# Shaping a nanobody against a Thermococcus DUF4258 protein

The target is a DUF4258 domain-containing protein from Thermococcus: MDFTKFVAMLRSKSISDVTVTPHCGYRLQVRGIPKGLVKELLYNPQGLRGVIQQAPEGRFKLYYAYTEDKDLIIIVDARHVKSKLKLTVVTVFPQPSKRRTKVKEYGGEE

The starting binder is a nanobody (VHH): QVQLVESGGGMVQPGGSLRLSCAASGFTFSNYYMAWVRRAPGKGPEWVSTIGPRSYVTYYADSVKGRFTISRDNAKNTLYLQMNSLKPEDTALYYCARTNIRGFYPGLGGFDYWGQGTQVTVSS

The two are predicted to dock like this:
């Protein structure tokens, strides 16, 4: 999957579906991260701070603003379906934002 | 200019219900977490509830859980608060507030714009 097209489709809200697997959902619950927050971030990428493509097949590591000093990392598998993205959430975890280095900045600031 | 205009306040008896509305203008409403904050007589502001931009997440103060429901209509740029089973301690001036886009946790983020408030009075 093309990196530039993925970022453009994400920012244009060209997402048809977001799936959070039961296993990922359980880990979100254990970590106290609302599953609805993951959907809010993916469907409204205003807080997107960075993107790394981890696999040519369409695995992306997404950096979202979370707290004042932390990002929320969302790793997704992306597929094209009828000219839109279908996203499967693989992993979600918080990370100190100061660890965000050498990442392309694609923030959706106001 | 950012404007937030609350309405729907009034006087009700204990156990009653009210629905508050907040008309938003001057910004892209659908991009923001929105909140209700209240100020009781002689007290500082108290956070009540927050809703995410697409309503996928809602948060409530413990004092209102199960009684209040926050909602929004992004097509009408309007925020709502349905208040049921009202108690005298809910008496306050209720404000619609915009949270900053980085502070999506309730009660932690700064509120950068506020309305004028709408009065809710619960008394027998």
């Amino acid at each position: 999957m093309d990196f530039t097209k993925f970022v453009a489709m994400l920012r244009s809200k060209s997402i048809s579906d977001v799936t959070v697997t039961p296993h990922c959902g359980y880990r979100l619950q254990v970590r106290g991260i609302p599953k609805g927050l993951v959907k809010e971030l993916l469907y409204n990428p205003q807080g997107l701070r960075g993107v790394i493509q981890q696999a040519p097949e369409g695995r992306f590591k997404l950096y979202y603003a979370y707290t004042e000093d932390k990002d929320l990392i969302i790793i997704v598998d992306a597929r094209h379906v009828k000219s839109k993205l279908k996203l499967t959430v693989v992993t979600v975890f918080p990370q100190p934002s100061k660890r965000r280095t050498k990442v392309k900045e694609y923030g959706g600031e106001e | 200019q950012v404007q937030l205009v609350e309405s729907g306040g009034g006087m009700v008896q204990p156990g009653g219900s009210l629905r508050l509305s907040c008309a938003a203008s001057g910004f892209t409403f659908s991009n923001y977490y929105m909140a209700w904050v209240r100020r009781a007589p002689g007290k500082g502001p108290e956070w009540v509830s927050t809703i995410g931009p697409r309503s996928y997440v809602t948060y409530y103060a413990d004092s209102v859980k199960g009684r209040f429901t926050i909602s929004r209509d992004n097509a009408k740029n309007t925020l709502y608060l349905q208040m049921n089973s009202l108690k005298p301690e809910d008496t306050a001036l209720y404000y619609c507030a915009r949270t900053n886009i980085r502070g999506f946790y309730p009660g932690l983020g700064g509120f950068d714009y506020w309305g004028q408030g709408t009065q809710v009075t619960v008394s027998s």

Numbering runs sequentially along each chain and follows no antibody scheme. All structures and binding effects here are computed, and none has been measured at the bench.

The site centers on a target helix carrying G36, L37, K39, E40, L41 and Y43, flanked by loop residues P34, N44 and Q46. Nearby strands contribute R49, A65, Y66 and T67. In the starting design, the binder's CDR2 lies against the helix, with the backbone of residues 54 to 57 hydrogen-bonded to target E40. CDR1 reaches target Q46, and CDR3 extends toward the strands.

## Design 1: Position 32

Changing Y to N at position 32, in CDR1, is predicted to be harmless but no help. Neither side chain keeps a stable contact with the target, which may explain the indifference. The starting design is kept.

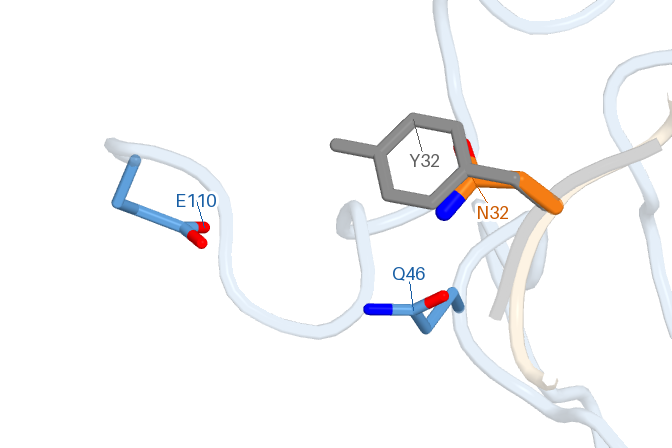
Y to N at position 32, with the old side chain in gray, the new one in orange, and target Q46 and E110 in blue. Only one of the repeated predictions is pictured each time, with dashes for its possible hydrogen bonds; the text follows the consensus of the predictions, so the two can differ.

## Design 2: Position 53

The edit P to R at position 53, in CDR2, is computed to be strongly unfavorable. The proline only grazes target E40 and N44, yet with arginine the binder cannot be placed reliably. Proline may shape the adjoining backbone that holds E40, and a long side chain may not fit here.

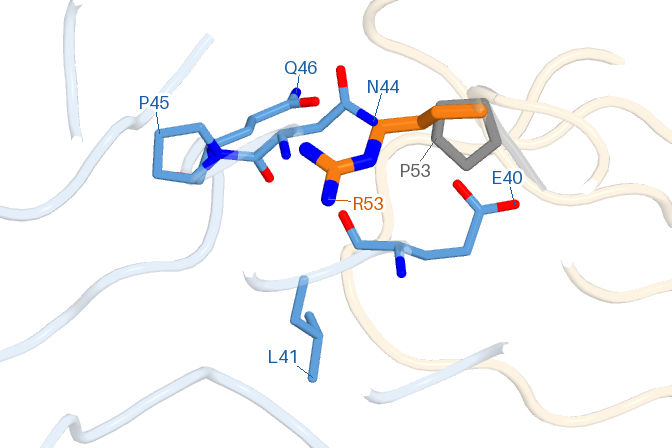
P to R at position 53, laid onto the earlier pose beside target E40, L41, N44 and Q46.

## Design 3: Position 102

With R to E at position 102, in CDR3, the nanobody is less likely to bind, by the model. The arginine sits near target R49, so reversing its charge looks attractive on paper. Instead the complex becomes uncertain, and the contacts do not explain why.

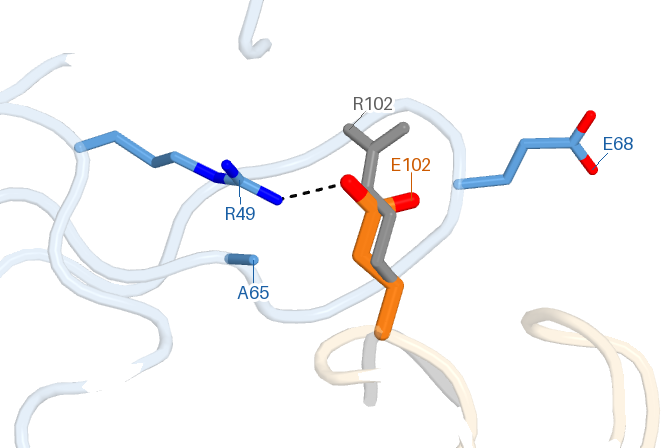
R to E at position 102, with target R49, A65 and E68.

## Design 4: Positions 53, 101 and 105

This design combines P to L at position 53, I to H at position 101 and Y to H at position 105, and is predicted to impair binding severely. Beforehand, the proline brushes target E40 and N44, while in CDR3 the isoleucine rests on target Q46 and the tyrosine on target T67. Afterward no dependable arrangement emerges. Design 2 makes the lost proline a suspect, but the histidines could also contribute.

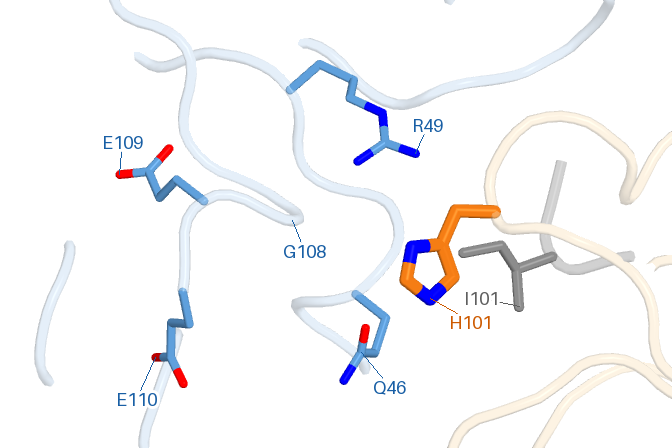
I to H at position 101, with target Q46, R49 and G108 to E110.

## Design 5: Position 56

Y to Q at position 56, in CDR2, is predicted to be very harmful. The tyrosine lies across target G36, K39, E40 and Y43, and its backbone hydrogen-bonds to E40. The glutamine variant has no well-defined placement. A flexible, polar amide is probably a poor cover for this face of the helix.

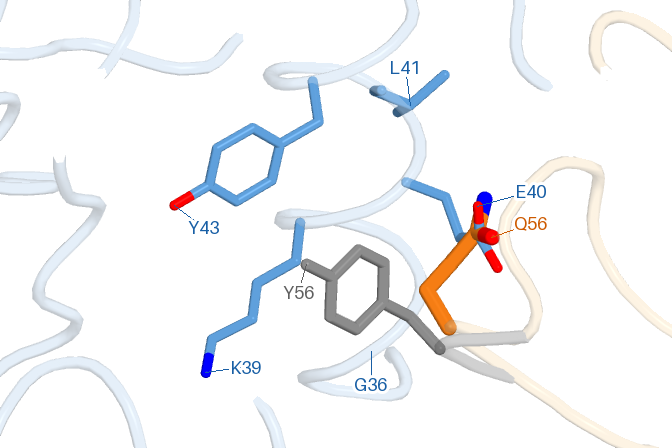
Y to Q at position 56, superimposed on the earlier pose near target G36, K39, E40 and Y43.

## Design 6: Position 56

Y to L at position 56 is predicted to improve binding. Leucine keeps the contacts with target G36, K39, E40 and Y43 and the backbone bond to E40, although binder V57 loses its own bond to that glutamate.

Glycine leaves the helix surface exposed, and the carbon stems of lysine and glutamate offer nonpolar surface beside the target's tyrosine. Leucine plausibly fits that patch more neatly than a large ring. This becomes the best design so far.

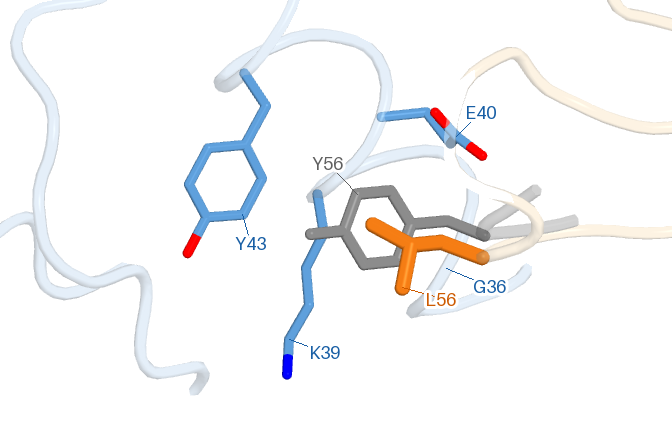
Y to L at position 56, with target G36, K39, E40 and Y43.

## Design 7: Positions 30, 32 and 56

Together, S to N at position 30, Y to L at position 32 and L to F at position 56 are computed to be unfavorable. In CDR1, position 30 loses a faint contact with target N44, and position 32 stays unengaged. Phenylalanine keeps all of leucine's partners on the helix. The cost cannot be assigned to one edit, and none is kept.

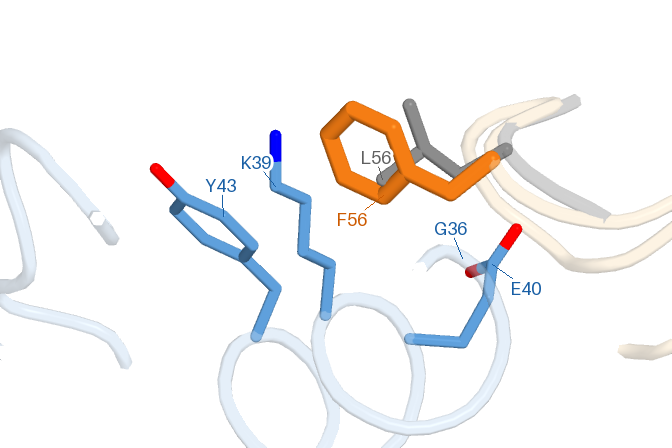
L to F at position 56, with target G36, K39, E40 and Y43.

## Design 8: Position 57

After V to L at position 57, in CDR2, the nanobody is far less likely to bind, by the model. Valine nestles among target P34, G36, L37 and E40, whereas the leucine variant cannot be positioned with confidence. The space at the start of the helix seems to suit a short, beta-branched side chain.

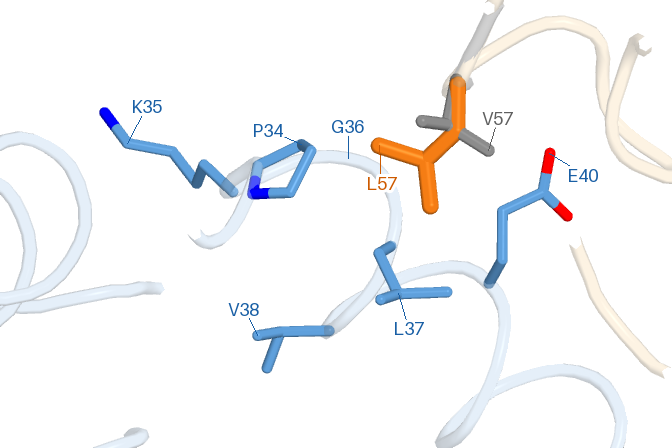
V to L at position 57, overlaid on the earlier pose among target P34, G36, L37 and E40.

## Design 9: Position 56

L to H at position 56 is predicted to impair binding sharply. Leucine's contacts with target G36, K39, E40 and Y43 give way to an uncertain complex. Since glutamine also fares badly, while tyrosine and phenylalanine keep those contacts, polarity is a likelier cause than the ring.

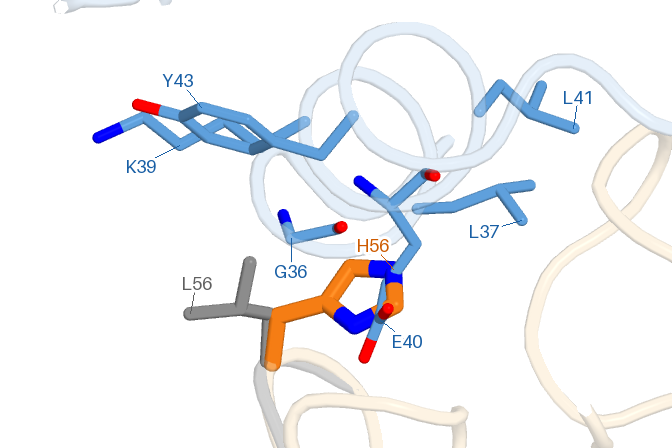
L to H at position 56, laid onto the earlier pose against target G36, K39, E40 and Y43.

## Design 10: Positions 53, 101 and 105

The combination of P to L at position 53, I to T at position 101 and Y to F at position 105 is computed to be highly unfavorable. In the best design so far, the proline skims target E40 and N44, the isoleucine has no lasting partner, and the tyrosine just reaches target Y66. The variant has no trustworthy placement. Losing proline is again a plausible cause, though this design does not isolate it.

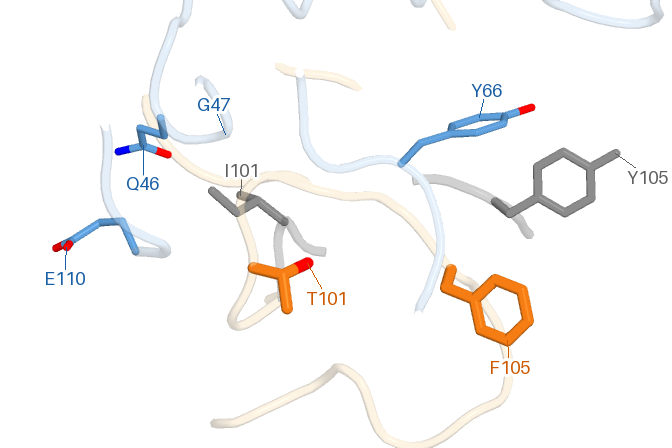
Y to F at position 105 and I to T at position 101, overlaid on the earlier pose with target Q46, G47 and Y66.

## Design 11: Position 33

In CDR1, Y to F at position 33 is predicted to be helpful. Tyrosine makes only glancing contact with target L37 and E40. Phenylalanine settles against L37, and binder P53 now rests on target E40. Removing the hydroxyl probably lets the ring sit more comfortably beside the nonpolar leucine. The edit is carried forward.

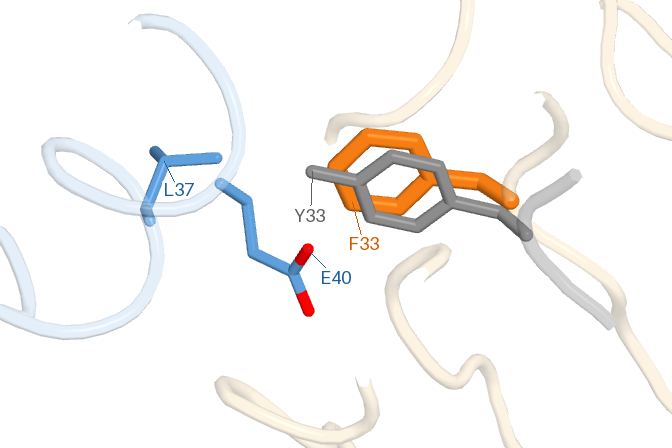
Y to F at position 33, with target L37 and E40.

## Design 12: Position 33

F to I at position 33 is predicted to be very harmful. The ring leans on target L37, but with isoleucine the binding arrangement is unresolved. Hydrophobicity alone appears insufficient, and the reach or flat shape shared by phenylalanine and tyrosine may matter.

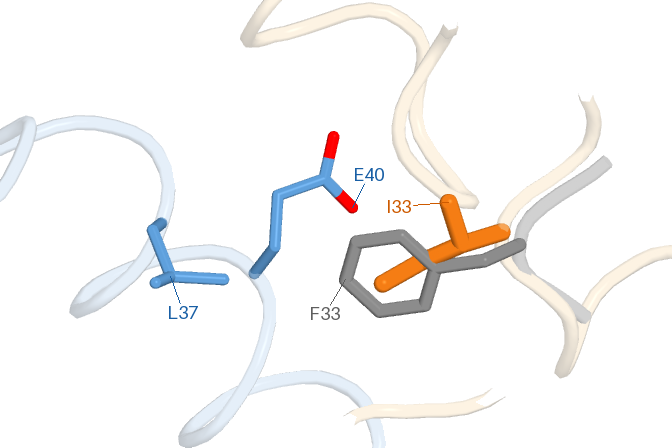
F to I at position 33, with target L37 and E40.

## Design 13: Positions 103, 104 and 110

With G to N at position 103, F to I at position 104 and G to S at position 110, all in CDR3, the nanobody is more likely to bind, by the model. Binder N103 meets target T67, where glycine had no steady partner. Binder F104 lay against target Y66, whereas I104 contacts target L41 and forms a backbone-to-backbone hydrogen bond with Y66. Binder position 110 remains out of contact.

The loop seems better seated along the target strand, but no single edit can take the credit. All three are carried forward.

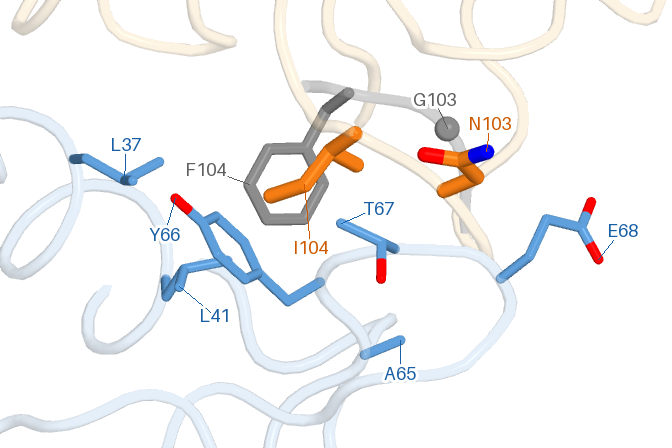
F to I at position 104 and G to N at position 103, with target L37, L41, Y66 and T67.

## Design 14: Position 32

On its own, Y to L at position 32 is computed to be unfavorable. The tyrosine now lightly touches target N44, and leucine loses that contact. This is a thin explanation, and because asparagine is tolerated in design 1, the cost may depend on the replacement or on the surrounding edits.

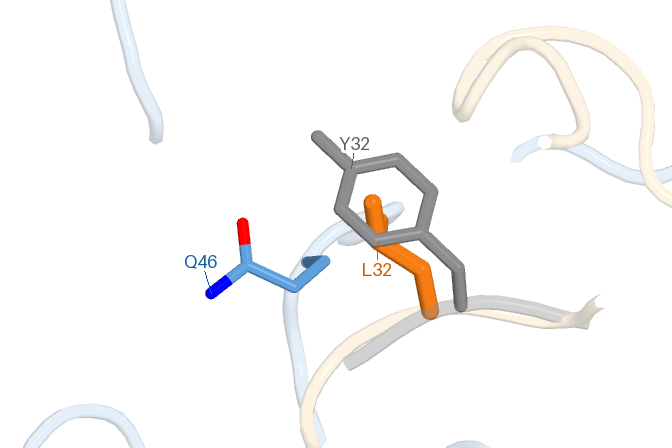
Y to L at position 32, with target Q46.

## Design 15: Position 52

G to Y at position 52, in CDR2, is predicted to impair binding greatly. Glycine sits just within reach of target E40, and the tyrosine variant finds no convincing fit. A bulky ring probably crowds the loop where it wraps around that glutamate.

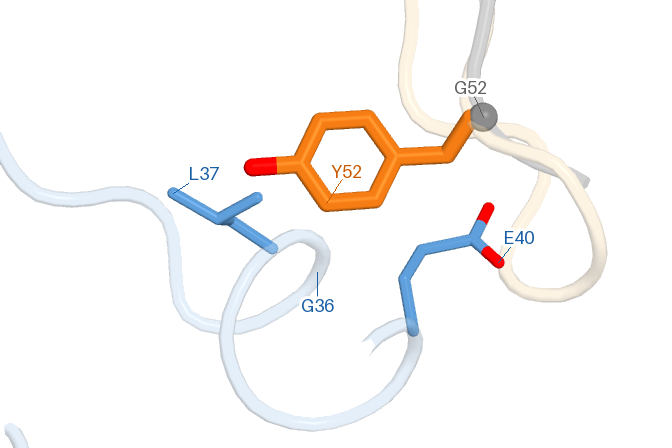
G to Y at position 52, superimposed on the earlier pose near target G36, L37 and E40.

## Design 16: Position 105

The edit Y to D at position 105 is computed to be favorable. Tyrosine contacts target Y66 and T67 and shares a backbone hydrogen bond with Y66. Aspartate retains only the T67 contact, and binder I104 loses touch with target L41. These losses do not explain the gain, but the ring appears dispensable. This is now the best design so far.

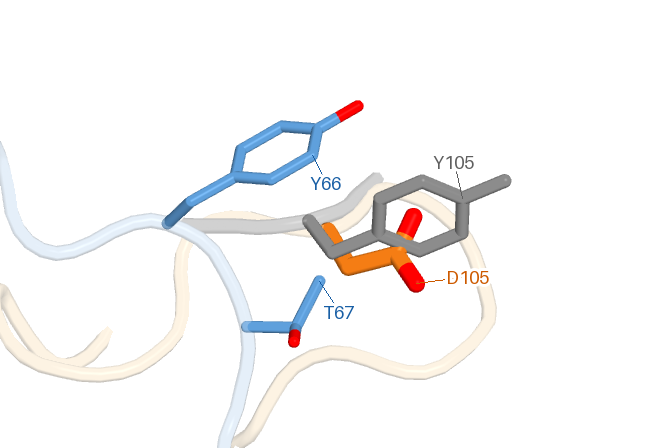
Y to D at position 105, with target Y66 and T67.

## Design 17: Position 111

F to L at position 111, in CDR3, is predicted to improve binding. Neither residue holds a target contact, but binder V57 gains contact with target E40, and binder I104 returns to target L41. The effect is presumably indirect, perhaps through how the base of CDR3 supports the loops. The edit is kept.

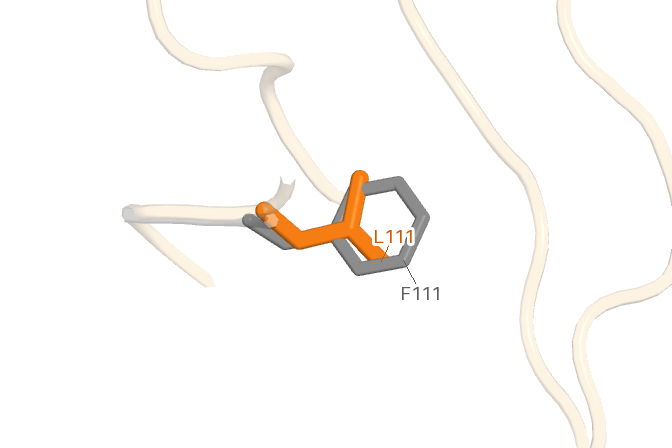
F to L at position 111, with no target residue close enough to be drawn.

## Design 18: Position 30

S to H at position 30 is computed to be about neutral. Serine grazes target N44, and histidine adds an equally faint touch on target K13. Such peripheral contacts seem to count for little, and serine stays.

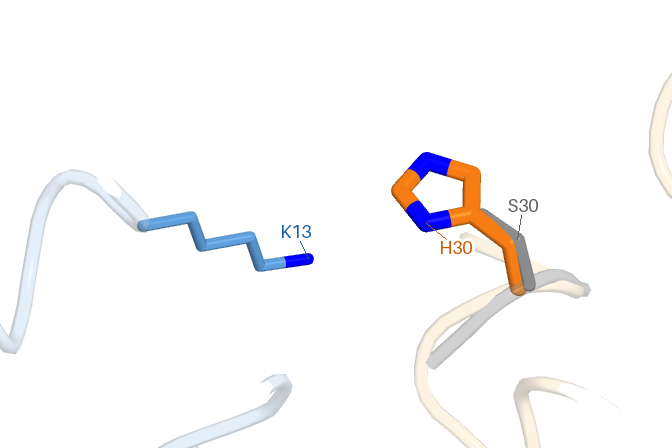
S to H at position 30, with target K13.

## The final design and what the target wants

Design 17 is the best overall and is far more likely to bind than the start, by the model, with a confidently predicted interface. It carries F33, L56, N103, I104, D105, S110 and L111.

Its sequence is: QVQLVESGGGMVQPGGSLRLSCAASGFTFSNYFMAWVRRAPGKGPEWVSTIGPRSLVTYYADSVKGRFTISRDNAKNTLYLQMNSLKPEDTALYYCARTNIRNIDPGLGSLDYWGQGTQVTVSS

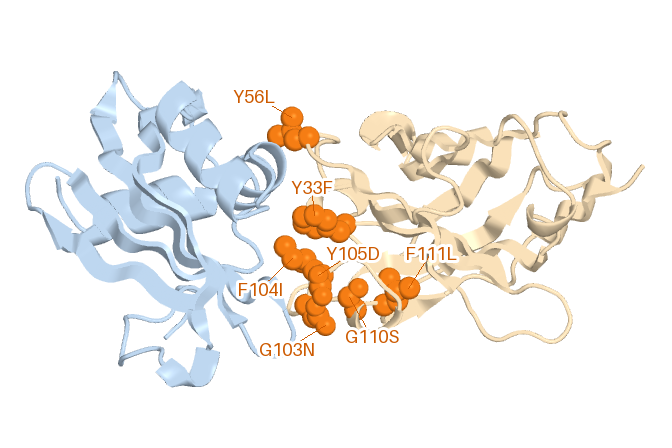
The whole final complex, with the target in pale blue, the binder in pale orange and the side chains that differ from the start as orange spheres.

The predictions favor a binder that holds target E40 through the backbone of CDR2 residues 54 to 56 and covers the surrounding helix with well-fitted nonpolar side chains. That means leucine at 56, valine at 57 and phenylalanine at 33 against target L37, with binder G52 and P53 preserved. At the edges, binder Y59 meets target P34, and binder N31 hydrogen-bonds to target K13 and N44.

Along the strand, they favor a CDR3 with an aliphatic residue between small polar ones. In the final complex, binder I104 reaches target L41 and Y66, binder N103 and D105 contact target T67, and both I104 and D105 pair with the backbone of Y66. Leucine is preferred to phenylalanine at binder position 111, despite making no direct contact.

The predictions argue against a bulky residue at binder position 52, loss of proline at 53, glutamine or histidine at 56, a longer side chain at 57, loss of the ring at 33 and leucine at 32. They also favor keeping binder R102 over glutamate, even with target R49 close by.